Target, a CopY family transcriptional regulator from Candidatus Roizmanbacteria (possibly one domain of it): METRVLGDLEQQVMNIVWKCNGCSVRDVVIEIKKKKKIAYTTVATILQRLFDKKVVDRKVQKKGYWYFPRISKESYIKTLAKSFLQKMTHSFGDVAIASFAESLESLPKDKKKYLLQLLKNQK
Starting minibinder, 84 residues: DLRGLFKIMKSTLFIVEDDDDEVSKELYEELEKLEEKFLKVLNDDDDDDDDEEKRIAIMEIAAKYLFALPKVFEILEEKKKKKN

A model of the two together, with the target as the first chain:
């Protein structure tokens, strides 16, 4: 579950949760409404989904839930990068390996070295 | 599972978009262009039999996206240090 890619609206809500130290549904609604129209019930549903996916936690506060990140932004992006590489290899196989190697030769040296280190299983 | 690659690119784009400093804005524009090219090739239905050439184009765009990720990690690490 933790490696699932969030949908568009889920990611927008999660971005807000990463910025706050305990967000209510109302707090998230206020932030999203700065950019687009959204219903309170829609945000509540999204926060519940994020909780079910174990990317946020929640605590009972006063008169509702307060949501907190369970996974950091950095950790989430690392899981995205791993998933992206896995899907590339699965989708393109040997052709991907050959084309990827050729693309590496065209990169500036600093980017090439960094990317090669990632591919060497940084663990 | 090319749609999965697109979903990951879009999710990353939303994360970078949320930051409003100048370095993140330049990275966002770079990633946005890659996403747009990827989606255009992925949705290219004007070719009936679009086998290897289309797959190579998509793979090159995906590789360029992967090459941009080190900069995303650097920006996130620096912002983490500033918050601490």
């Amino acid at each position: 579950m933790e490696t699932r890619v969030l949908g568009d609206l889920e990611q927008q809500v999660m971005n807000i949760v990463w910025k706050c130290n305990g967000c209510s549904v109302r707090d998230v609604v206020i932030e999203i409404k700065k950019k687009k129209k959204i219903a309170y019930t829609t945000v509540a549903t999204i926060l519940q989904r994020l909780f079910d996916k174990k990317v946020v936690d929640r605590k009972v506060q006063k008169k509702g839930y307060w949501y907190f990140p369970r996974i950091s932004k950095e950790s989430y992006i690392k899981t995205l990068a791993k998933s992206f590489l896995q899907k590339m290899t699965h989708s393109f196989g040997d052709v991907a390996i050959a084309s990827f190697a050729e693309s590496l030769e065209s990169l500036p040296k600093d980017k090439k070295k960094y990317l090669l280190q990632l591919l060497k299983n940084q663990k | 599972d090319l749609r999965g690659l697109f979903k990951i690119m879009k999710s990353t784009l939303f994360i970078v978009e949320d930051d409003d400093d100048e370095v993140s804005k330049e990275l966002y524009e770079e990633l946005e262009k890659l996403e747009e090219k990827f989606l255009k090739v992925l949705n290219d239905d004007d070719d009936d039999d679009d086998d290897e050439e289309k797959r190579i184009a998509i793979m090159e765009i995906a590789a360029k996206y992967l090459f941009a990720l080190p900069k995303v990690f650097e920006i996130l690490e620096e912002k983490k240090k500033k918050k601490n």

The site lay mostly on target helices, and the minibinder met it with its helices 1 and 3. From helix 1, binder Leu5 and Ile8 packed against target Phe84 and Lys87, and binder Ile15 against target Trp18, Tyr76 and Ile77. From helix 3, binder Ala62 and Leu66 packed against target Phe84 and Met88, and binder Phe67 against target Leu107 and Leu115. Charged pairs framed this greasy core: binder Lys10 with target Asp8, binder Asp18 with target Lys19, and binder Asp19 with target Lys73.

Structures and outcomes here were computed, not measured: a structure prediction model's view of the interface settled every comparison, and no assay was run. Each variant was built on the parent sequence, meaning the best design so far, and replaced it only when predicted to be better.

## Variant 1: F14M and F73H

Under F14M (helix 1) and F73H (helix 3), predicted affinity for the target went up. Met14 kept all that Phe14 had: packing on target Asp8, Gln11 and Gln12, and a hydrogen bond from its backbone to target Asn15. Position 73 changed more. Phe73 had packed on target Ile77, Lys78 and Ala81, whereas His73 packed on target Glu74. A polar ring may suit that acidic neighbor better, though the edits were not separated. Both were carried forward.

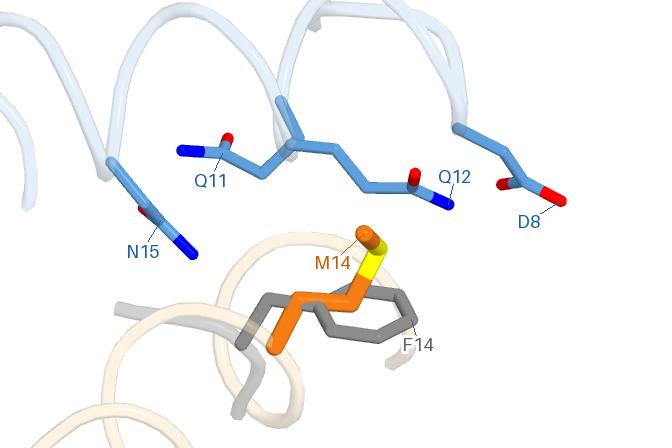
Close-up of F14M, old side chain gray and new one orange, with target Asp8, Gln11, Gln12 and Asn15 in blue. Here and below, any dashes link polar atoms that lie close in one sampled model; the discussion ignores those that don't recur across predictions.

## Variant 2: M9W and E77M

The variant with M9W and E77M was predicted to engage the target less strongly than the parent sequence did. Met9 had packed on target Phe84, but Trp9 found no lasting contact, perhaps because it was too bulky for the space. Binder Glu77 had packed on target Glu74 despite their like charges; Met77 hardly reached it. Binder Lys10 also lost its salt bridge with target Asp8. The parent sequence stayed.

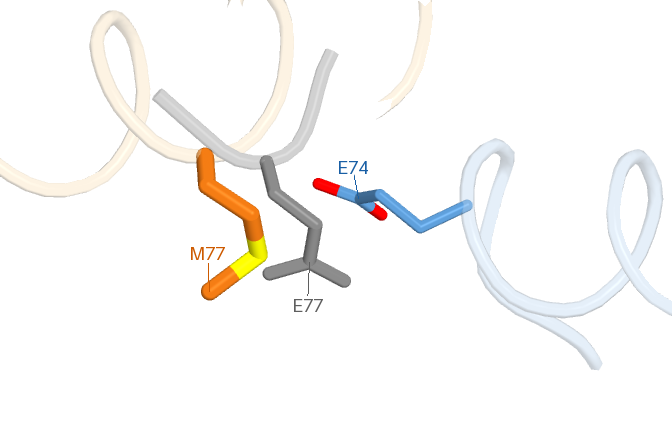
Close-up of E77M, with target Glu74 drawn.

## Variant 3: K10M, R55L, L66K and V72K

Our calculations indicated that K10M, R55L, L66K and V72K together strongly disfavored complex formation. The model could not place this variant reliably, so only the old contacts can be read. Lys10 had formed a salt bridge with target Asp8, the side chain of Arg55 had bonded to the backbone of target Ser91, and Val72 had packed on target Ile77. Leu66 had sat among target Phe84, Leu85, Met88 and Leu115, where a charged lysine was probably unwelcome. None of the four was kept.

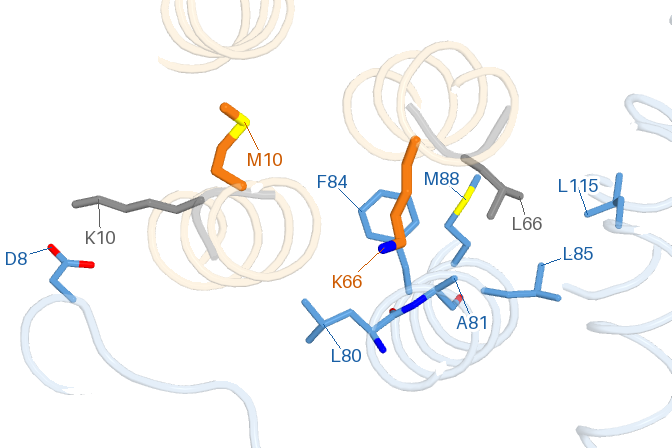
Close-up of L66K and K10M, the variant laid onto the earlier design's pose, with target Asp8, Leu80, Ala81, Phe84, Leu85, Met88 and Leu115 drawn.

## Variant 4: L5A, M9Q, L66Y and E77A

As modelled, L5A, M9Q, L66Y and E77A rendered the binder far less sticky toward the target. Again the predicted placement was too uncertain to interpret. In the parent sequence, Leu5 packed on target Phe84, Lys87 and Met88, Met9 on target Phe84, and Leu66 on the greasy cluster described above. Alanine at position 5 offered less surface to bury, which may have contributed. The four edits were dropped together, with no way to share out the blame.

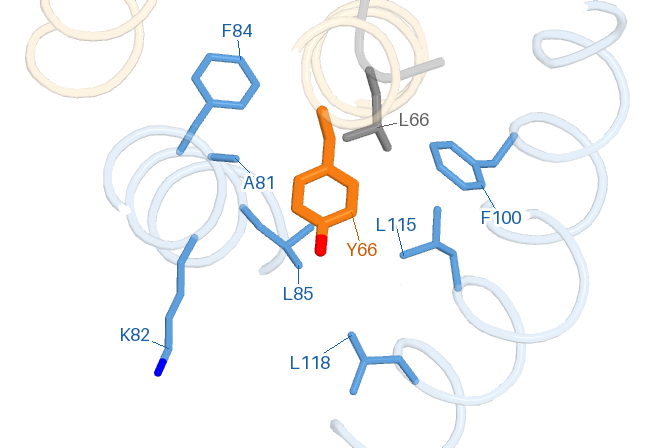
Close-up of L66Y, with target Ala81, Lys82, Phe84, Leu85, Phe100, Leu115 and Leu118 drawn.

## Variant 5: S11N, A63S, Y65F and K80R

The binder bearing S11N, A63S, Y65F and K80R was predicted to outperform the parent sequence. Ser11 had bonded to target Gln11; the side chain of Asn11, which is longer, bonded instead to the backbone of target Leu6. Nearby, binder Lys7 gained a salt bridge with target Asp8. Phe65 still packed on target Phe84, and Arg80 kept the salt bridge that Lys80 had made with target Glu74. Ser63 gave up Ala63's packing on target Phe100. The new polar contacts around target Leu6 and Asp8 may have helped, but no single edit can be credited. All four were carried forward.

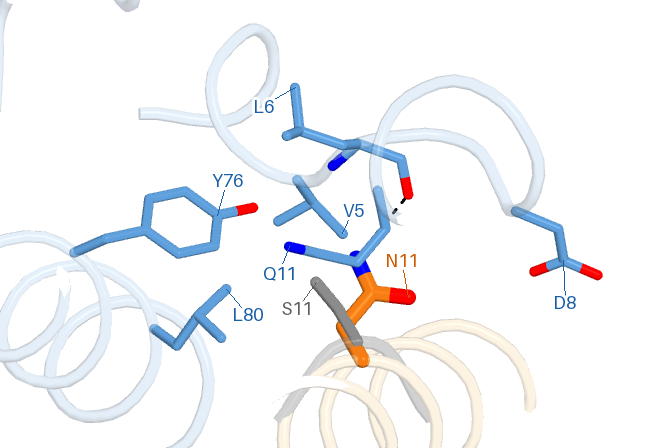
Close-up of S11N, with target Val5, Leu6, Asp8, Gln11, Tyr76 and Leu80 drawn.

## Variant 6: N11I and F67I

In terms of binding the target, N11I and F67I were predicted to make the binder far inferior to the parent sequence. No dependable pose emerged. Asn11 had held the backbone of target Leu6, and an isoleucine side chain cannot form hydrogen bonds, a likely part of the loss. Phe67 had packed on target Phe100, Ser103, Leu107 and Leu115. The parent sequence was retained.

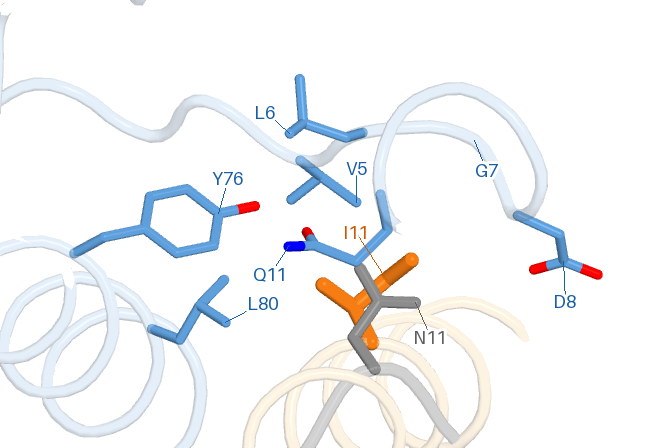
Close-up of N11I, with target Val5, Leu6, Gly7, Asp8, Gln11, Tyr76 and Leu80 drawn.

## Variant 7: M9R and A62R

Under M9R and A62R, predicted affinity for the target went sharply down, and the model lost confidence in the pose. Met9 had packed on target Phe84, and little Ala62 on target Phe84 and Met88. A long, charged arginine was probably a poor replacement at such a close, greasy contact. Neither edit was kept.

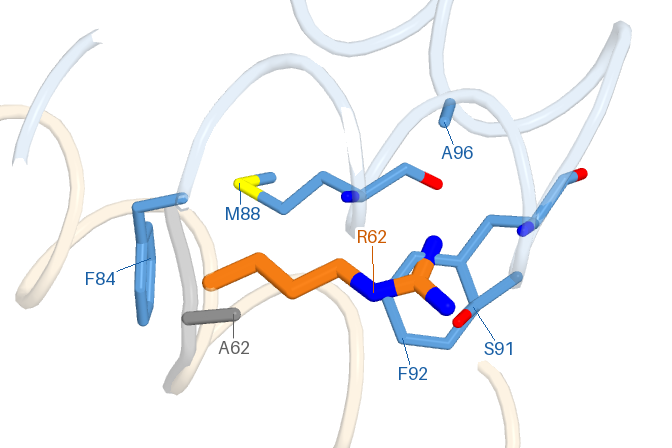
Close-up of A62R, the variant laid onto the earlier design's pose, with target Phe84, Met88, Ser91, Phe92 and Ala96 drawn.

## Variant 8: I8S, M14S, F67L and H73Q

The variant with I8S, M14S, F67L and H73Q was predicted to engage the target far less strongly than the parent sequence did. Its contacts could not be resolved. Ile8 had been a hub, packing on target Val5, Leu80, Ser83, Phe84 and Lys87; serine, small and polar, probably could not fill that role. Met14, Phe67 and His73 also had target contacts at stake, so the cause remained shared. The parent sequence stood.

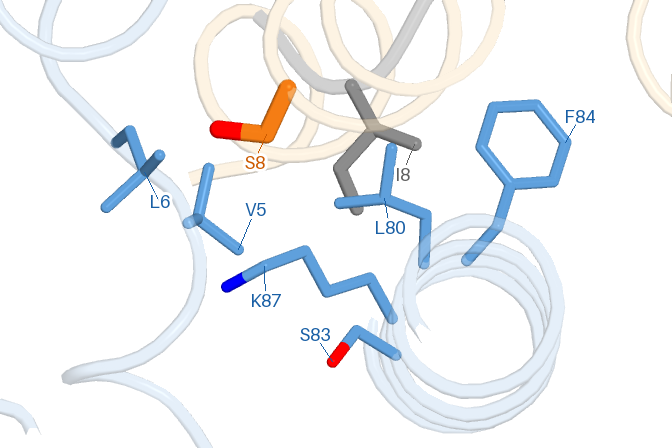
Close-up of I8S, the variant laid onto the earlier design's pose, with target Val5, Leu6, Leu80, Ser83, Phe84 and Lys87 drawn.

## Variant 9: L5H and P70I

Our calculations indicated that L5H and P70I were roughly neutral toward complex formation. His5 kept Leu5's packing on target Phe84, Lys87 and Met88, lost target Phe92, and gained a side-chain hydrogen bond to the backbone of Met88. Ile70 kept target Leu115 but exchanged Lys111 and Tyr114 for Phe100 and Leu119. Gains and losses plausibly cancelled. Without an improvement, the parent sequence stayed.

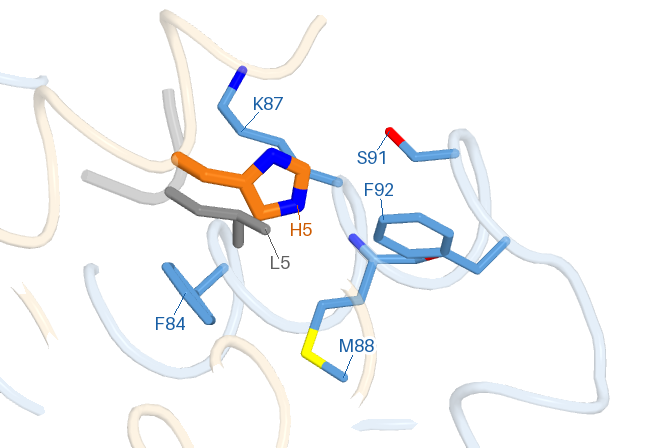
Close-up of L5H, with target Phe84, Lys87, Met88, Ser91 and Phe92 drawn.

## Variant 10: L2M, M14I, F67W and R80K

As modelled, L2M, M14I, F67W and R80K left the binder less sticky toward the target. Met2 still packed on target Phe92, and Ile14 kept every contact of Met14. Trp67, however, touched only target Leu107, having lost Phe100, Ser103 and Leu115; its larger ring system may have fitted poorly. Lys80 still packed on target Glu74 but without the salt bridge, and binder Lys7 lost its link to target Asp8. The edits were set aside.

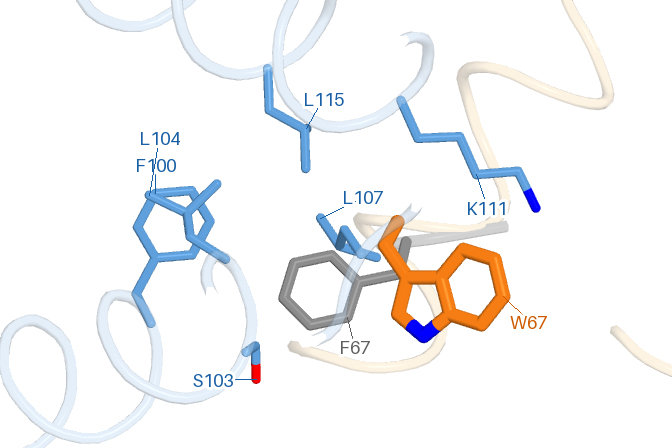
Close-up of F67W, with target Phe100, Ser103, Leu104, Leu107, Lys111 and Leu115 drawn.

## Variant 11: I8Y and D18G

The binder bearing I8Y and D18G was predicted to underperform the parent sequence by a wide margin, with no trustworthy placement. Ile8 had its five packing partners, as before. Asp18 had packed on target Asn15 and formed a salt bridge with target Lys19; glycine has no side chain with which to do either, a probable contribution. The parent sequence was unchanged.

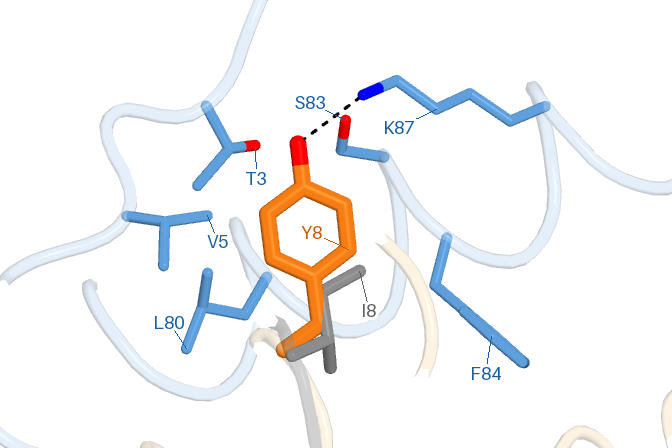
Close-up of I8Y, with target Thr3, Val5, Leu80, Ser83, Phe84 and Lys87 drawn.

## Variant 12: P70G and E74R

In terms of binding the target, P70G and E74R were predicted to make the binder superior to the parent sequence. Gly70 gave up Pro70's packing on target Lys111, Tyr114 and Leu115. Binder Glu74 had sat near target Asp110, acid beside acid; Arg74 made no lasting contact, but the repulsion was gone, which may explain the gain. Binder Leu69 also added packing on target Ile77, while Phe67 lost target Phe100 and Ser103. Both edits were carried forward, their shares unresolved.

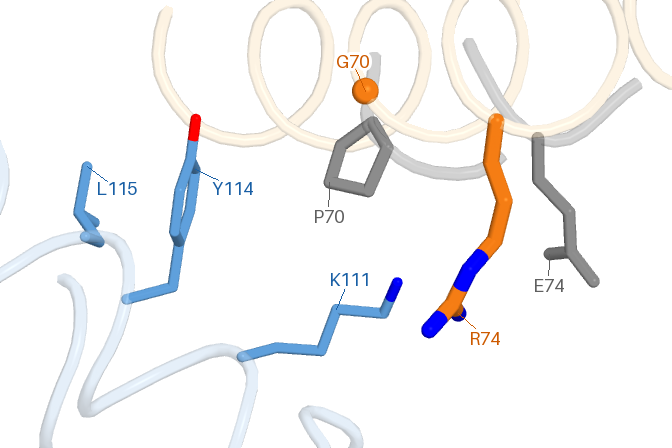
Close-up of P70G and E74R, with target Lys111, Tyr114 and Leu115 drawn.

## Variant 13: F65W and L66K

Under F65W and L66K, predicted affinity for the target fell steeply, and the pose became unreliable. Phe65 had packed on target Phe84, and Leu66 on target Ala81, Phe84, Leu85 and Met88. Placing lysine's charge in that greasy setting was a likely problem, although the tryptophan beside it could also have contributed. Both edits were discarded.

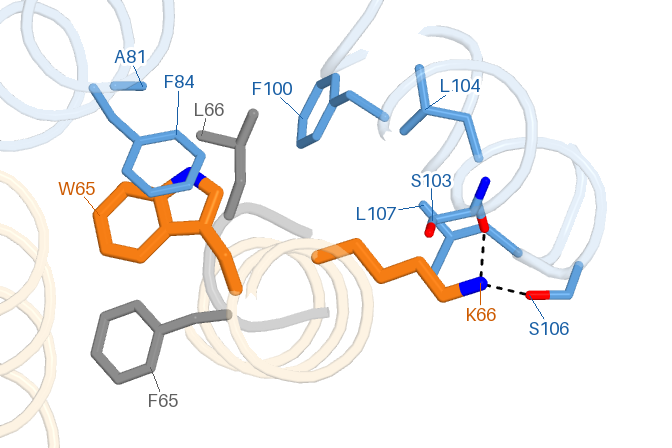
Close-up of L66K and F65W, with target Ala81, Phe84, Phe100, Ser103, Leu104, Ser106 and Leu107 drawn.

## Variant 14: G4S and E60G

The variant with G4S and E60G was predicted to engage the target about as strongly as the parent sequence did. Ser4 packed on target Lys87, which Gly4 had scarcely reached, while Gly60 lost Glu60's packing on target Phe100. One small contact gained and one lost may simply have balanced. The parent sequence was kept.

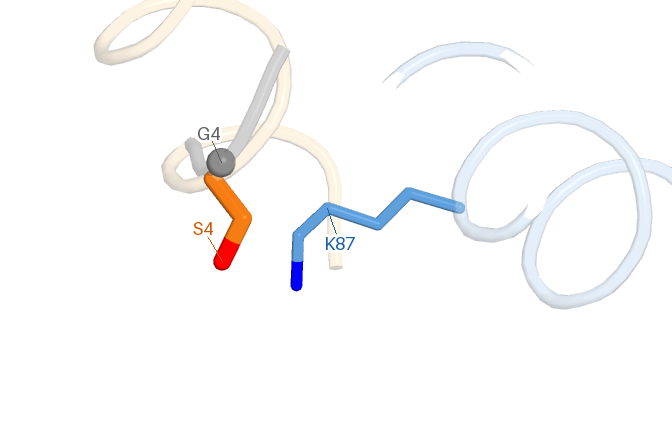
Close-up of G4S, with target Lys87 drawn.

## Variant 15: L5M, I58L, A62S and K79L

Our calculations indicated that L5M, I58L, A62S and K79L strongly disfavored complex formation, and the predicted pose was not dependable. Leu5 had packed on target Phe84 and Lys87, Ile58 on target Phe92, and Ala62 on target Phe84 and Met88; Lys79 had no lasting contact. Most of these swaps were mild, and the contacts do not explain so large a drop. The parent sequence remained.

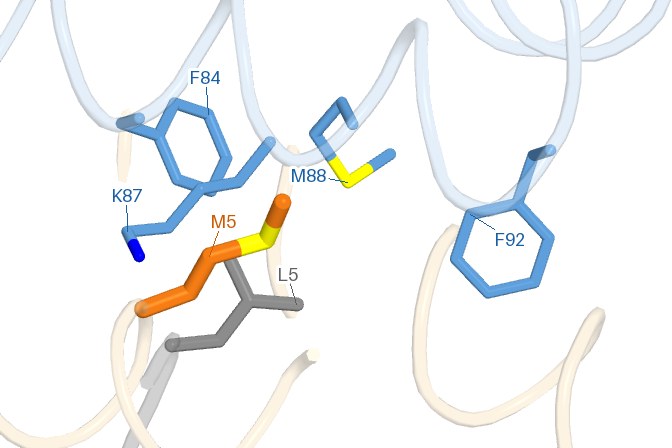
Close-up of L5M, with target Phe84, Lys87, Met88 and Phe92 drawn.

## Variant 16: L5Y, K7L, L69T and R80Q

As modelled, L5Y, K7L, L69T and R80Q made the binder much less sticky toward the target. This time the contacts could be read. Tyr5 actually gained some, including side-chain hydrogen bonds to target Ser91 and to the backbone of Lys87 and Met88. But Leu7 lost the salt bridge with target Asp8, Gln80 lost the one with target Glu74, and Thr69 only grazed target Ile77 and Ala81. The lost charge pairs probably outweighed the gains. None of the edits was kept.

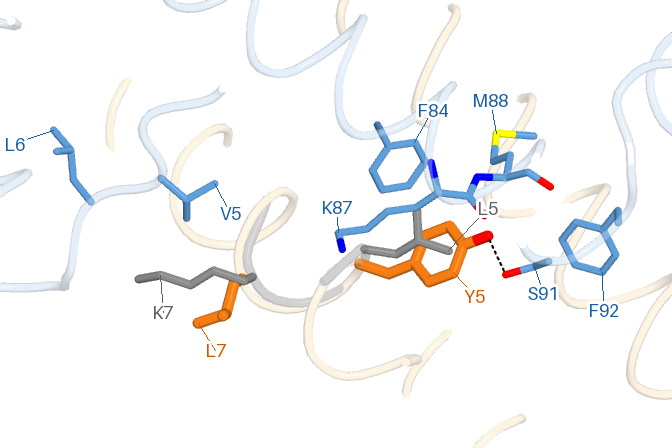
Close-up of L5Y and K7L, with target Val5, Leu6, Phe84, Lys87, Met88, Ser91 and Phe92 drawn.

## Variant 17: N11K and I56Y

The binder bearing N11K and I56Y was predicted to underperform the parent sequence. Lys11 packed on target Val5, Leu6, Gly7, Asp8 and Gln11 and formed a salt bridge with Asp8. Yet binder Lys7 lost its own salt bridge with that same aspartate, so the new charge pair seems to have replaced one rather than added one. Position 56 had no lasting target contact before or after. The parent sequence stayed.

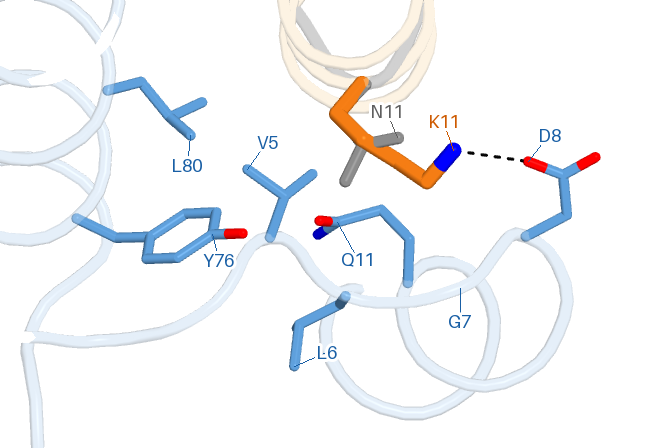
Close-up of N11K, with target Val5, Leu6, Gly7, Asp8, Gln11, Tyr76 and Leu80 drawn.

## Variant 18: I8W and F67L

In terms of binding the target, I8W and F67L were predicted to make the binder far inferior to the parent sequence. Oddly, Trp8 and Leu67 touched the same target residues as Ile8 and Phe67 had. Losses appeared elsewhere: binder Lys7 let go of the backbone of target Leu6, Leu66 of Met88, and Val72 of Ile77. Tryptophan's bulk may have disturbed the fit, but the contacts only partly account for the size of the fall. Neither edit was kept.

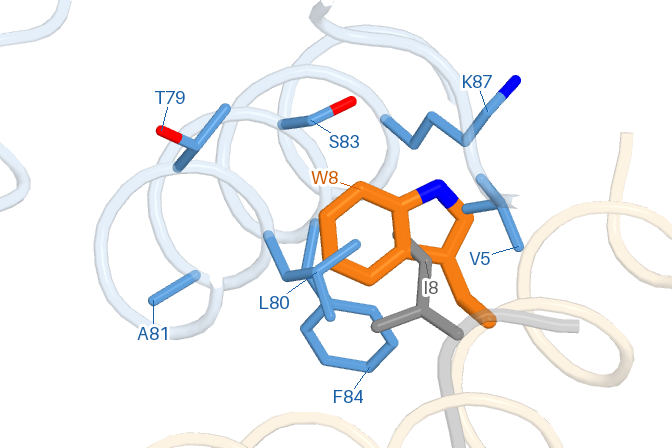
Close-up of I8W, with target Val5, Thr79, Leu80, Ala81, Ser83, Phe84 and Lys87 drawn.

## The overall best

The best design was variant 12, which combined F14M, F73H, S11N, A63S, Y65F, K80R, P70G and E74R. It was predicted to be far better than the starting design; whether it really binds is unknown.

Final binder: DLRGLFKIMKNTLMIVEDDDDEVSKELYEELEKLEEKFLKVLNDDDDDDDDEEKRIAIMEIASKFLFALGKVHRILEEKRKKKN

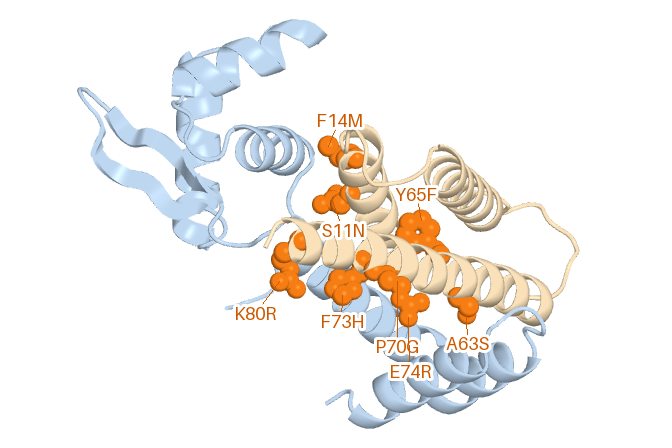
The whole final complex, target pale blue and binder pale orange, with the side chains that differ from the start shown as orange spheres.

## What this target wants from a binder

The predictions favored a greasy core of closely fitted side chains. Ile8 and Leu66 lay at its center, and every variant that changed either fell far, whether the newcomer was small, bulky or charged. Ala62 favored staying small and nonpolar, Phe67 staying phenylalanine, and Met9 staying methionine. Position 5 accepted histidine without clear cost, while alanine, methionine and tyrosine appeared only in variants that fell. These edits always came in company, so each lesson is a tendency, not a proof.

Around the core, the predictions favored matched charges: binder Lys7 and Lys10 toward target Asp8, Arg80 toward target Glu74, and Asp18 and Asp19 toward target Lys19 and Lys73. Asn11 suited the backbone of target Leu6, His73 suited target Glu74, and Met14 did better than serine or isoleucine in the mixtures tried. Positions 4, 60 and 70 looked more forgiving.

What to avoid, on this evidence, is charge or excess bulk in the core, the loss of a salt bridge at its rim, and an acidic side chain at binder position 74, near target Asp110.